# Reading a nanobody interface with NADH pyrophosphatase

The target is a bacterial NADH pyrophosphatase: MEKFKIIPAVYLTVIKDNKILLSLRSNTGYCDGMYSFIAGHVESNESVTCAMSREAKEEAAIQIDPKNLKVLLTMHRKTPNSDWVDFFLKADSIKGVFKNMEPKKCKELKFFDLNNLPQNIVPNVLRAIECIQKEISFVEFGW

The starting nanobody, numbered sequentially along its chain: EVQLVESGGGLVQAGGSLRLSCVASGITLEDLVLAWYRQPPGNERDWVATINRRVEVYADSVKGRFTVSRDNAKNTLYLQMNSLEPEDTATYYCWDEFYEIWGQGTLVTVSS

The predicted pose of the binder on its target:
Amino acid sequence: MEKFKIIPAVYLTVIKDNKILLSLRSNTGYCDGMYSFIAGHVESNESVTCAMSREAKEEAAIQIDPKNLKVLLTMHRKTPNSDWVDFFLKADSIKGVFKNMEPKKCKELKFFDLNNLPQNIVPNVLRAIECIQKEISFVEFGW
Amino acid sequence: EVQLVESGGGLVQAGGSLRLSCVASGITLEDLVLAWYRQPPGNERDWVATINRRVEVYADSVKGRFTVSRDNAKNTLYLQMNSLEPEDTATYYCWDEFYEIWGQGTLVTVSS
Repeated sequence: MEKFKIIPAVYLTVIKDNKILLSLRSNTGYCDGMYSFIAGHVESNESVTCAMSREAKEEAAIQIDPKNLKVLLTMHRKTPNSDWVDFFLKADSIKGVFKNMEPKKCKELKFFDLNNLPQNIVPNVLRAIECIQKEISFVEFGW
Repeated sequence: EVQLVESGGGLVQAGGSLRLSCVASGITLEDLVLAWYRQPPGNERDWVATINRRVEVYADSVKGRFTVSRDNAKNTLYLQMNSLEPEDTATYYCWDEFYEIWGQGTLVTVSS
């Protein structure tokens, strides 16, 4: 019996001193030229917090103990080809300094003032920022 | 049912101009993130330009020479290519964020 499947994804929300960390997508094949978060898919046999820790290491050279990750927002996102569950997480502590470790797929990794965000943010990420600022913990997007 | 159809490619001399079009059917382009990509012969597909409701963003290699735009009434995405160089030779594809689909592409050949 085949059951309906949803793709889990993880997004790292880093806010410090009223600034938010954004990643400029390049040559990924999706929303290139747009800002998103450090993010990726949850893989087979991988927990959400382990996936977030792995992606943070791979993309930005930072270390996060999975037990220090908390979900700020869960987004049930519909696209025509797939349904997604996006987990937006924050870390209570992070080791290391953010470095762009994937320069082919990420043109820059930069902090932006929450009062002066770029106009080219990936749509689900923009909605997530708005929800997180309003302390909304669950949203349906694209329904 | 959903289609993106690119056109406007052809042979042009270096320094010349071309305007590419991408006509959509089965989907309304107005509020979407839309992009142009190109695939040089024997190479990977490279990002060229992206447009949303508010801004246009370009790869460094085309900035200042190419302009992305759209006509919502015609449900069409455009790429105006000026000051063409032989390195711009490629098959050009449009892309939409909603269905994440590609057209069949239109070939641009820039000769010296």

Every structure and binding outcome here is computed rather than measured.

## CDR2 and its neighbors

Problem: If T to S at position 50 and R to S at position 54 go into the binder, is the modelled complex more or less stable?

Solution: Less stable. S50 keeps the hydrogen bond to target D32's backbone but loses target M34, plausibly for want of threonine's methyl group. Binder positions 52 and 54 both lose contacts with target Q119. The starting design remains the parent, the best design so far.

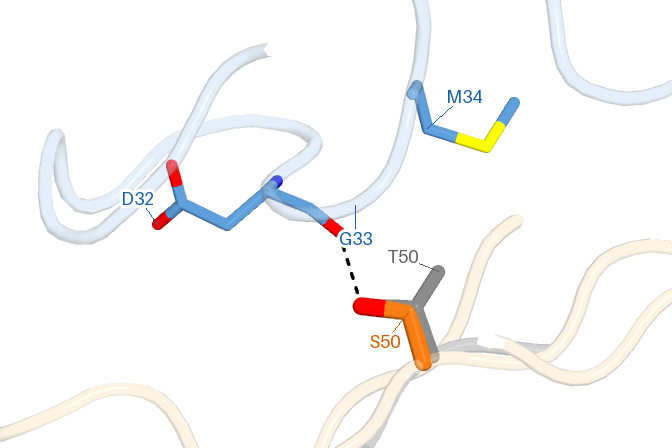
T to S at position 50 near target D32, G33 and M34, with the old side chain gray, the new orange and target residues blue. In every panel, a dashed line is a polar contact in that particular model; the text follows the consensus of the predictions, so the two can differ.

Problem: Are V to S at position 57 and F to Y at position 98 predicted to strengthen or weaken binding?

Solution: Neither, so the parent stays. S57 trades contact with target N120 for a hydrogen bond to target G33's backbone, perhaps an even exchange. Either ring at 98 rests against target P80.

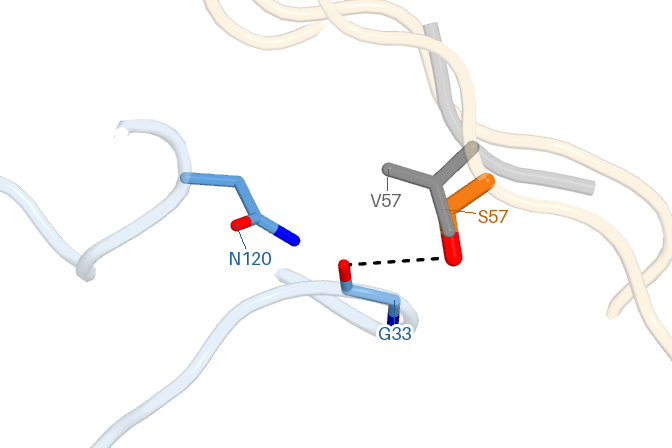
V to S at position 57 near target G33 and N120.

Problem: Suppose you order L to V at position 34 with E to S at position 97. Should you expect better or worse binding?

Solution: Better, in the prediction, and this becomes the parent. The contacts do not explain why: position 34 makes no lasting target contact, and 97 only grazes target Y30 and C31, before and after.

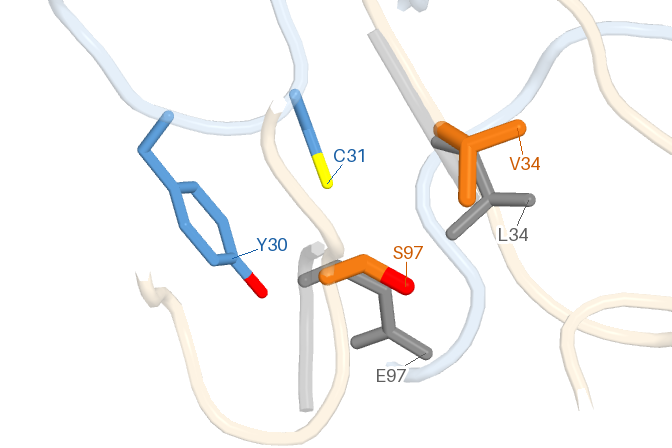
L to V at position 34 and E to S at position 97, with target Y30 and C31.

Problem: With T to W at position 50 and Y to A at position 58, is the modelled complex more or less stable?

Solution: Far less stable, with no reliable placement of the binder. Tryptophan may be too bulky where threonine bonds to target D32, though this step cannot separate the swaps.

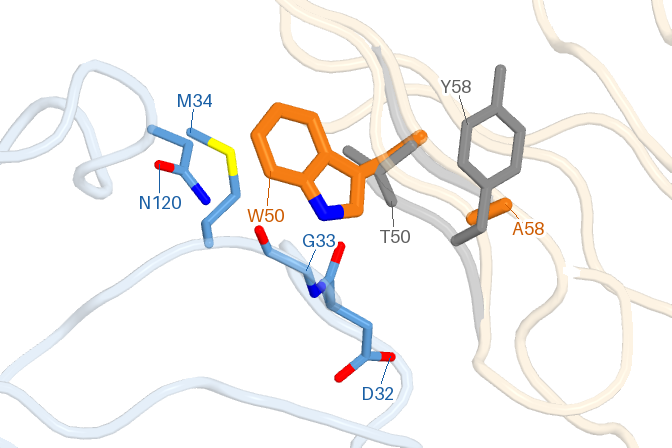
T to W at position 50 and Y to A at position 58, overlaid on the parent's pose near target D32, G33 and M34.

## CDR3 and CDR1

Problem: Are S to L at position 97 and Y to W at position 99 predicted to strengthen or weaken binding?

Solution: Predicted to weaken it. L97 nestles against target Y30, C31, M34 and P123, but W99 loses the backbone hydrogen bond to target N81 and only skims target P80. Added hydrophobic contact apparently need not offset losses nearby.

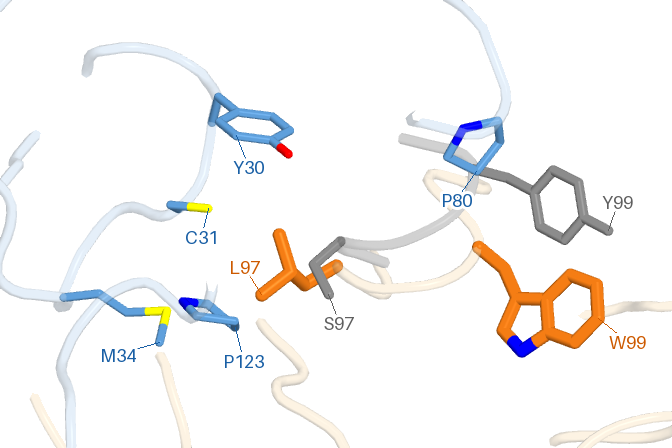
S to L at position 97 and Y to W at position 99 near target Y30, C31 and P80.

Problem: Would you expect better or worse binding from V to I at position 33 with F to W at position 98?

Solution: Better; predicted binding improves, and both swaps carry forward. I33 keeps target M34 and exchanges target C31 for P123, while the larger W98 spans target T79 as well as P80. Either could improve the nonpolar fit.

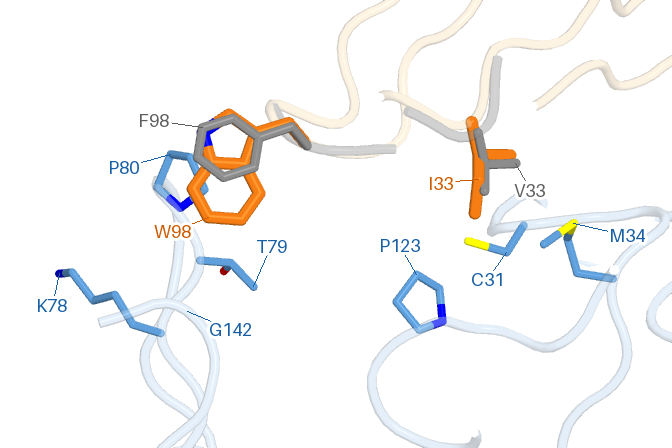
V to I at position 33 and F to W at position 98 near target M34, T79, P80 and P123.

Problem: Do T to I at position 50 and S to W at position 97 make the modelled complex more or less stable?

Solution: Far less stable, and no trustworthy pose emerges. Losing the hydroxyl that bonds to target D32 could be responsible, as could crowding near target Y30 and C31.

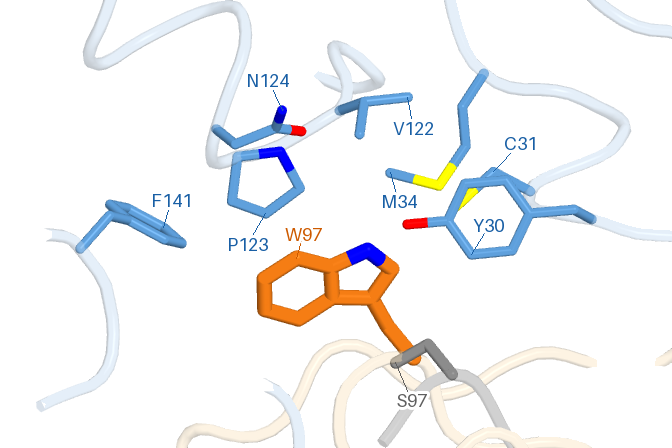
S to W at position 97 near target Y30, C31, M34 and P123.

Problem: Are W to F at position 98 and E to D at position 100 predicted to strengthen or weaken binding?

Solution: Neither, and the parent is kept. F98 gives up target T79 but holds P80, and the shorter D100 still reaches target Y30. The T79 contact appears dispensable.

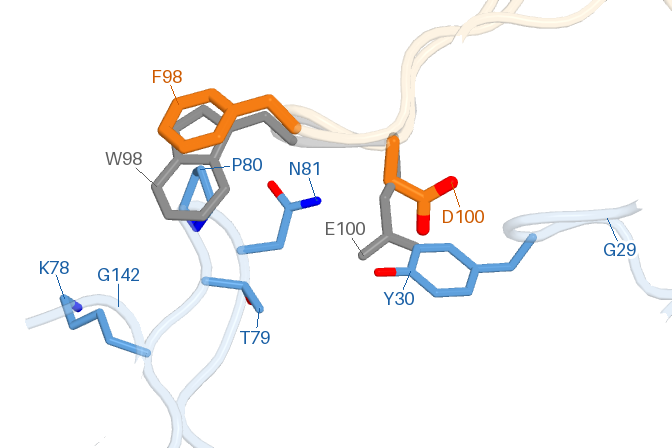
W to F at position 98 and E to D at position 100 near target Y30, T79 and P80.

Problem: You are considering Y to N at position 99. Is predicted binding better or worse?

Solution: Far worse. N99 scarcely reaches target P80 and loses the backbone bond to target N81. The tyrosine ring probably seats this loop by lying against the proline.

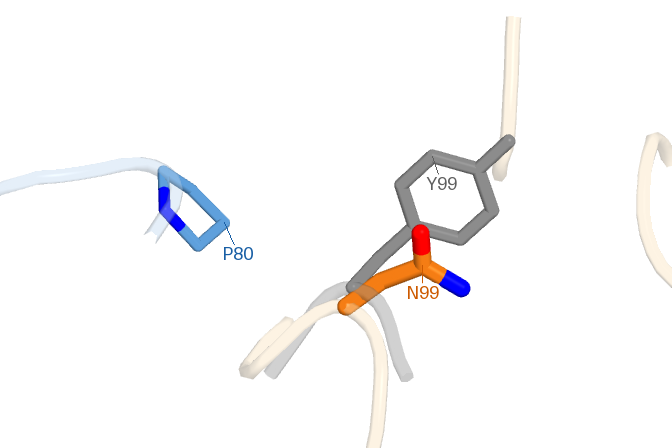
Y to N at position 99 near target P80, with the parent overlaid on the new pose.

Problem: With E to Y at position 100, is the modelled complex more or less stable?

Solution: Far less stable, although Y100 touches target C31 and P80 besides Y30. Binder I33 loses target P123, and binder E44 its salt bridge to target K104. The ring may be shifting the whole binder.

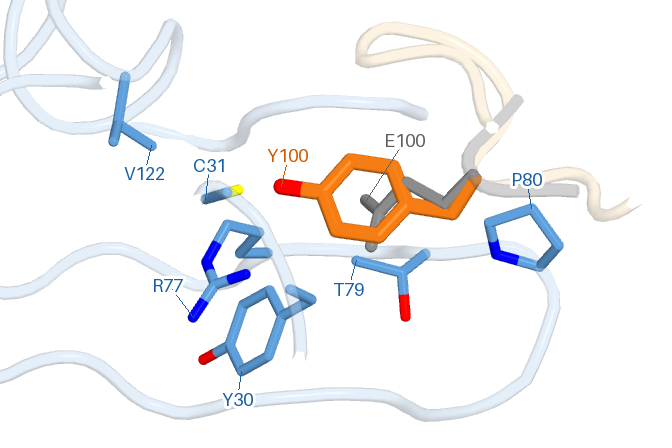
E to Y at position 100 near target Y30, C31 and P80, with the parent overlaid on the new pose.

## Around target G33 and N120

Problem: Are I to L at position 33 and V to Y at position 57 predicted to strengthen or weaken binding?

Solution: Predicted to weaken it greatly, leaving no dependable pose. Tyrosine may not fit where valine meets target G33, or leucine's different branching may suit target M34 poorly.

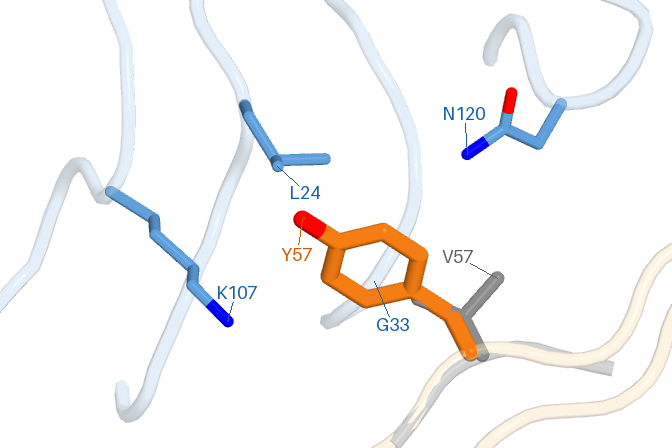
V to Y at position 57 near target G33, K107 and N120.

Problem: If you order N to Y at position 52, should you expect better or worse binding?

Solution: Better, by prediction, making this the new parent. Whereas N52 only brushes the target, Y52 lies against its M34 and N120. The ring likely fills space that asparagine leaves open, outweighing contacts lost elsewhere.

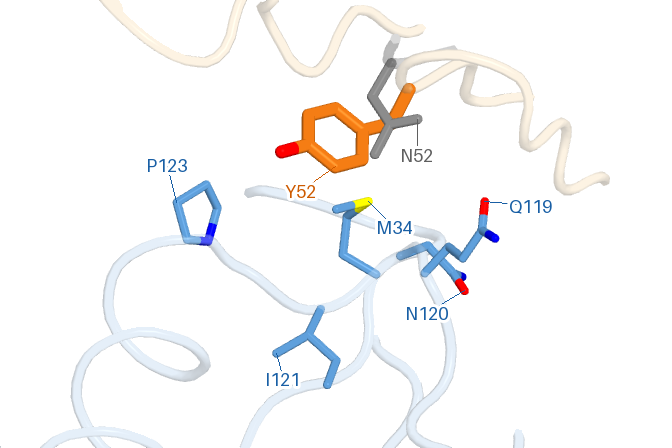
N to Y at position 52 near target M34, Q119 and N120.

Problem: Do V to I at position 55 and Y to D at position 99 make the modelled complex more or less stable?

Solution: Less stable. I55 adds contact with target Q119, and D99 keeps the backbone bond to target N81 but leaves target P80. The missing ring is again the likely cost.

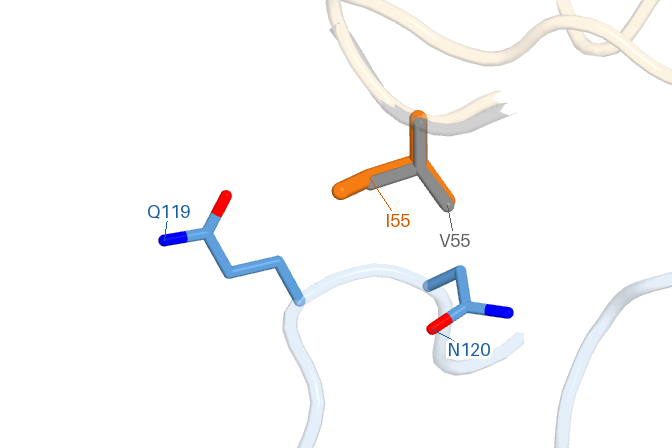
V to I at position 55 near target Q119 and N120.

Problem: Is V to F at position 57 predicted to strengthen or weaken binding?

Solution: Predicted to weaken it. F57 keeps target G33 and adds N120, so contacts alone do not explain the drop. A ring may be too large this close to the target's backbone.

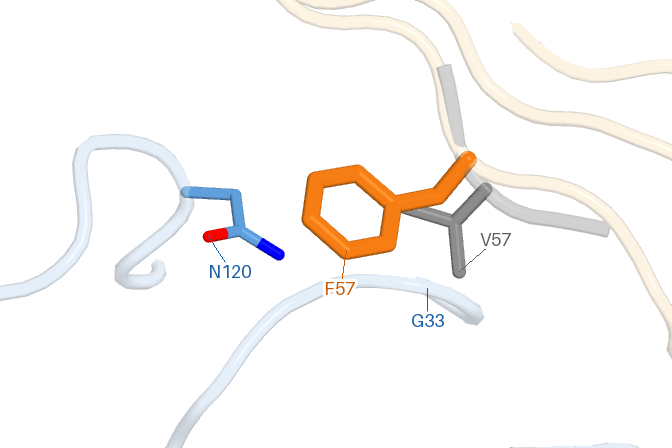
V to F at position 57 near target G33 and N120.

## Along target Y30 to M34

Problem: Would you expect better or worse binding from V to G at position 57 with S to T at position 97?

Solution: Worse; predicted binding drops. G57, lacking a side chain, loses target G33. T97 settles against target Y30 and C31, perhaps displacing its neighbors: binder W95 loses C31, and binder E100 loses Y30.

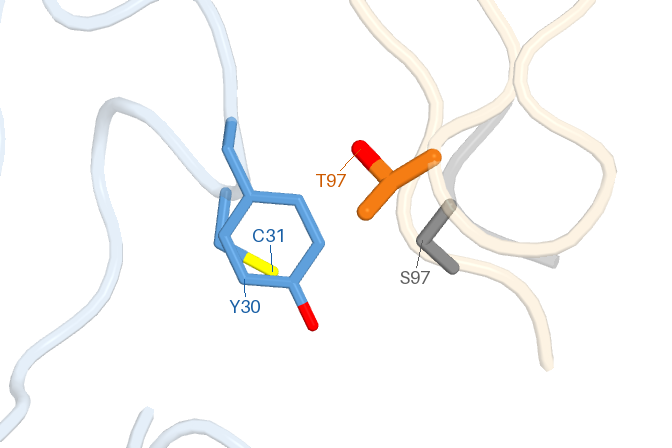
S to T at position 97 near target Y30 and C31.

Problem: With I to F at position 33 and E to D at position 100, is the modelled complex more or less stable?

Solution: Far less stable. F33 keeps target M34 but leaves target C31 for N120 and P123. D100 retains target Y30 and is tolerated in an earlier pairing, so suspicion falls on the bulky F33.

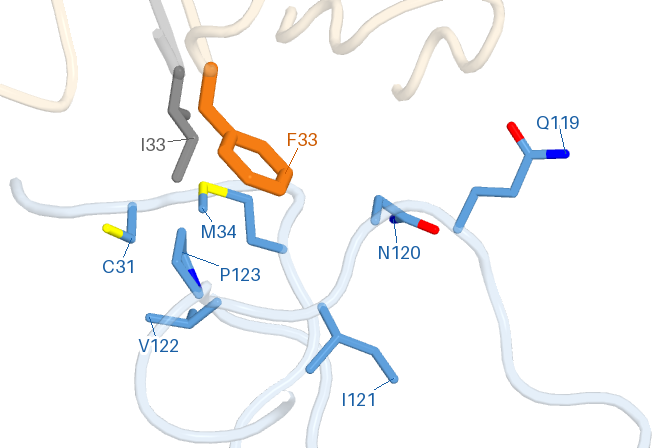
I to F at position 33 near target C31, M34, N120 and P123.

Problem: Are S to D at position 97 and W to F at position 98 predicted to strengthen or weaken binding?

Solution: Neither, so the parent stands. D97, small and polar like serine, only grazes target Y30 and C31. F98 again loses target T79 while keeping P80.

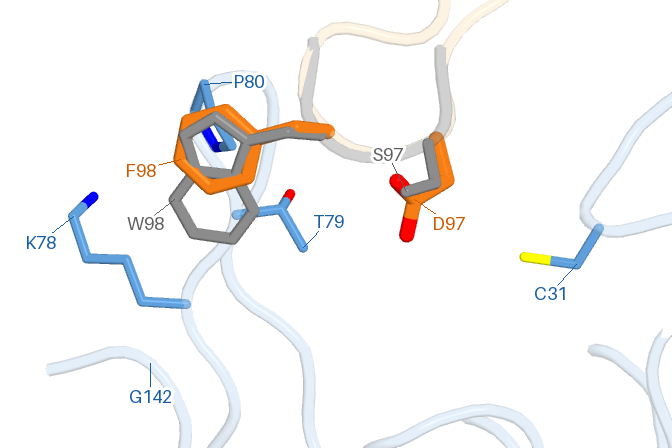
S to D at position 97 and W to F at position 98 near target C31, T79 and P80.

Problem: You could order T to I at position 50 alone. Is predicted binding better or worse?

Solution: Far worse. I50 meets target C31 and M34 but has no hydroxyl for target D32's backbone, and binder W47 loses its backbone bond to target N27. Hydrophobic contact seems a poor substitute here.

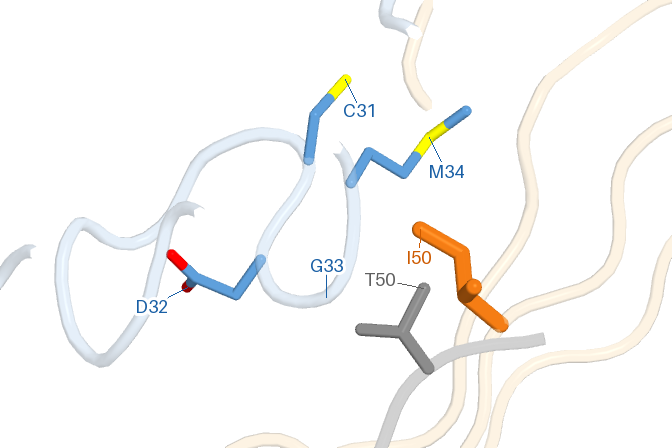
T to I at position 50 near target C31, D32 and M34.

## The whole interface

The best design, predicted to bind far better than the start, carries I33, V34, Y52, S97 and W98: EVQLVESGGGLVQAGGSLRLSCVASGITLEDLIVAWYRQPPGNERDWVATIYRRVEVYADSVKGRFTVSRDNAKNTLYLQMNSLEPEDTATYYCWDSWYEIWGQGTLVTVSS

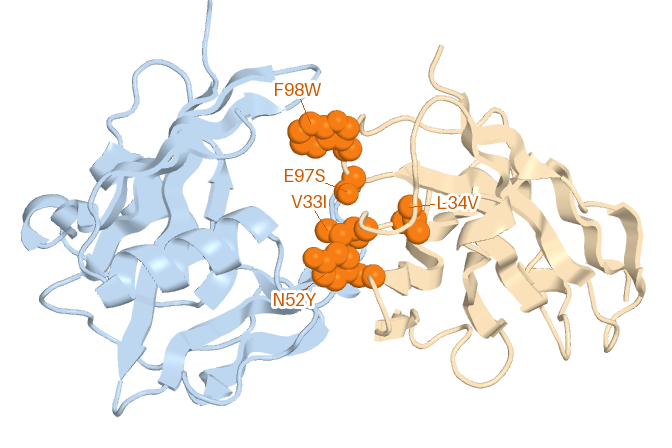
The final complex, target pale blue and binder pale orange, with side chains that differ from the start as orange spheres.

The predictions favor threonine at binder position 50, bonded to target D32's backbone, tyrosine at 52 against target M34 and N120, and tyrosine at 99 against target P80. Single swaps support each. Binder Y37, W47, D60 and W95 also carry the interface but go untested.

Less certainly, paired swaps favor isoleucine at 33 against target M34, a small polar residue at 97 that leaves room around target Y30 and C31, and an aromatic ring at 98 on target P80. Compact valine suits 57, and an acidic side chain suits 100.

The predictions discourage replacing T50 or Y99, or putting rings at 33, 57 or 100, even when those rings touch more of the target.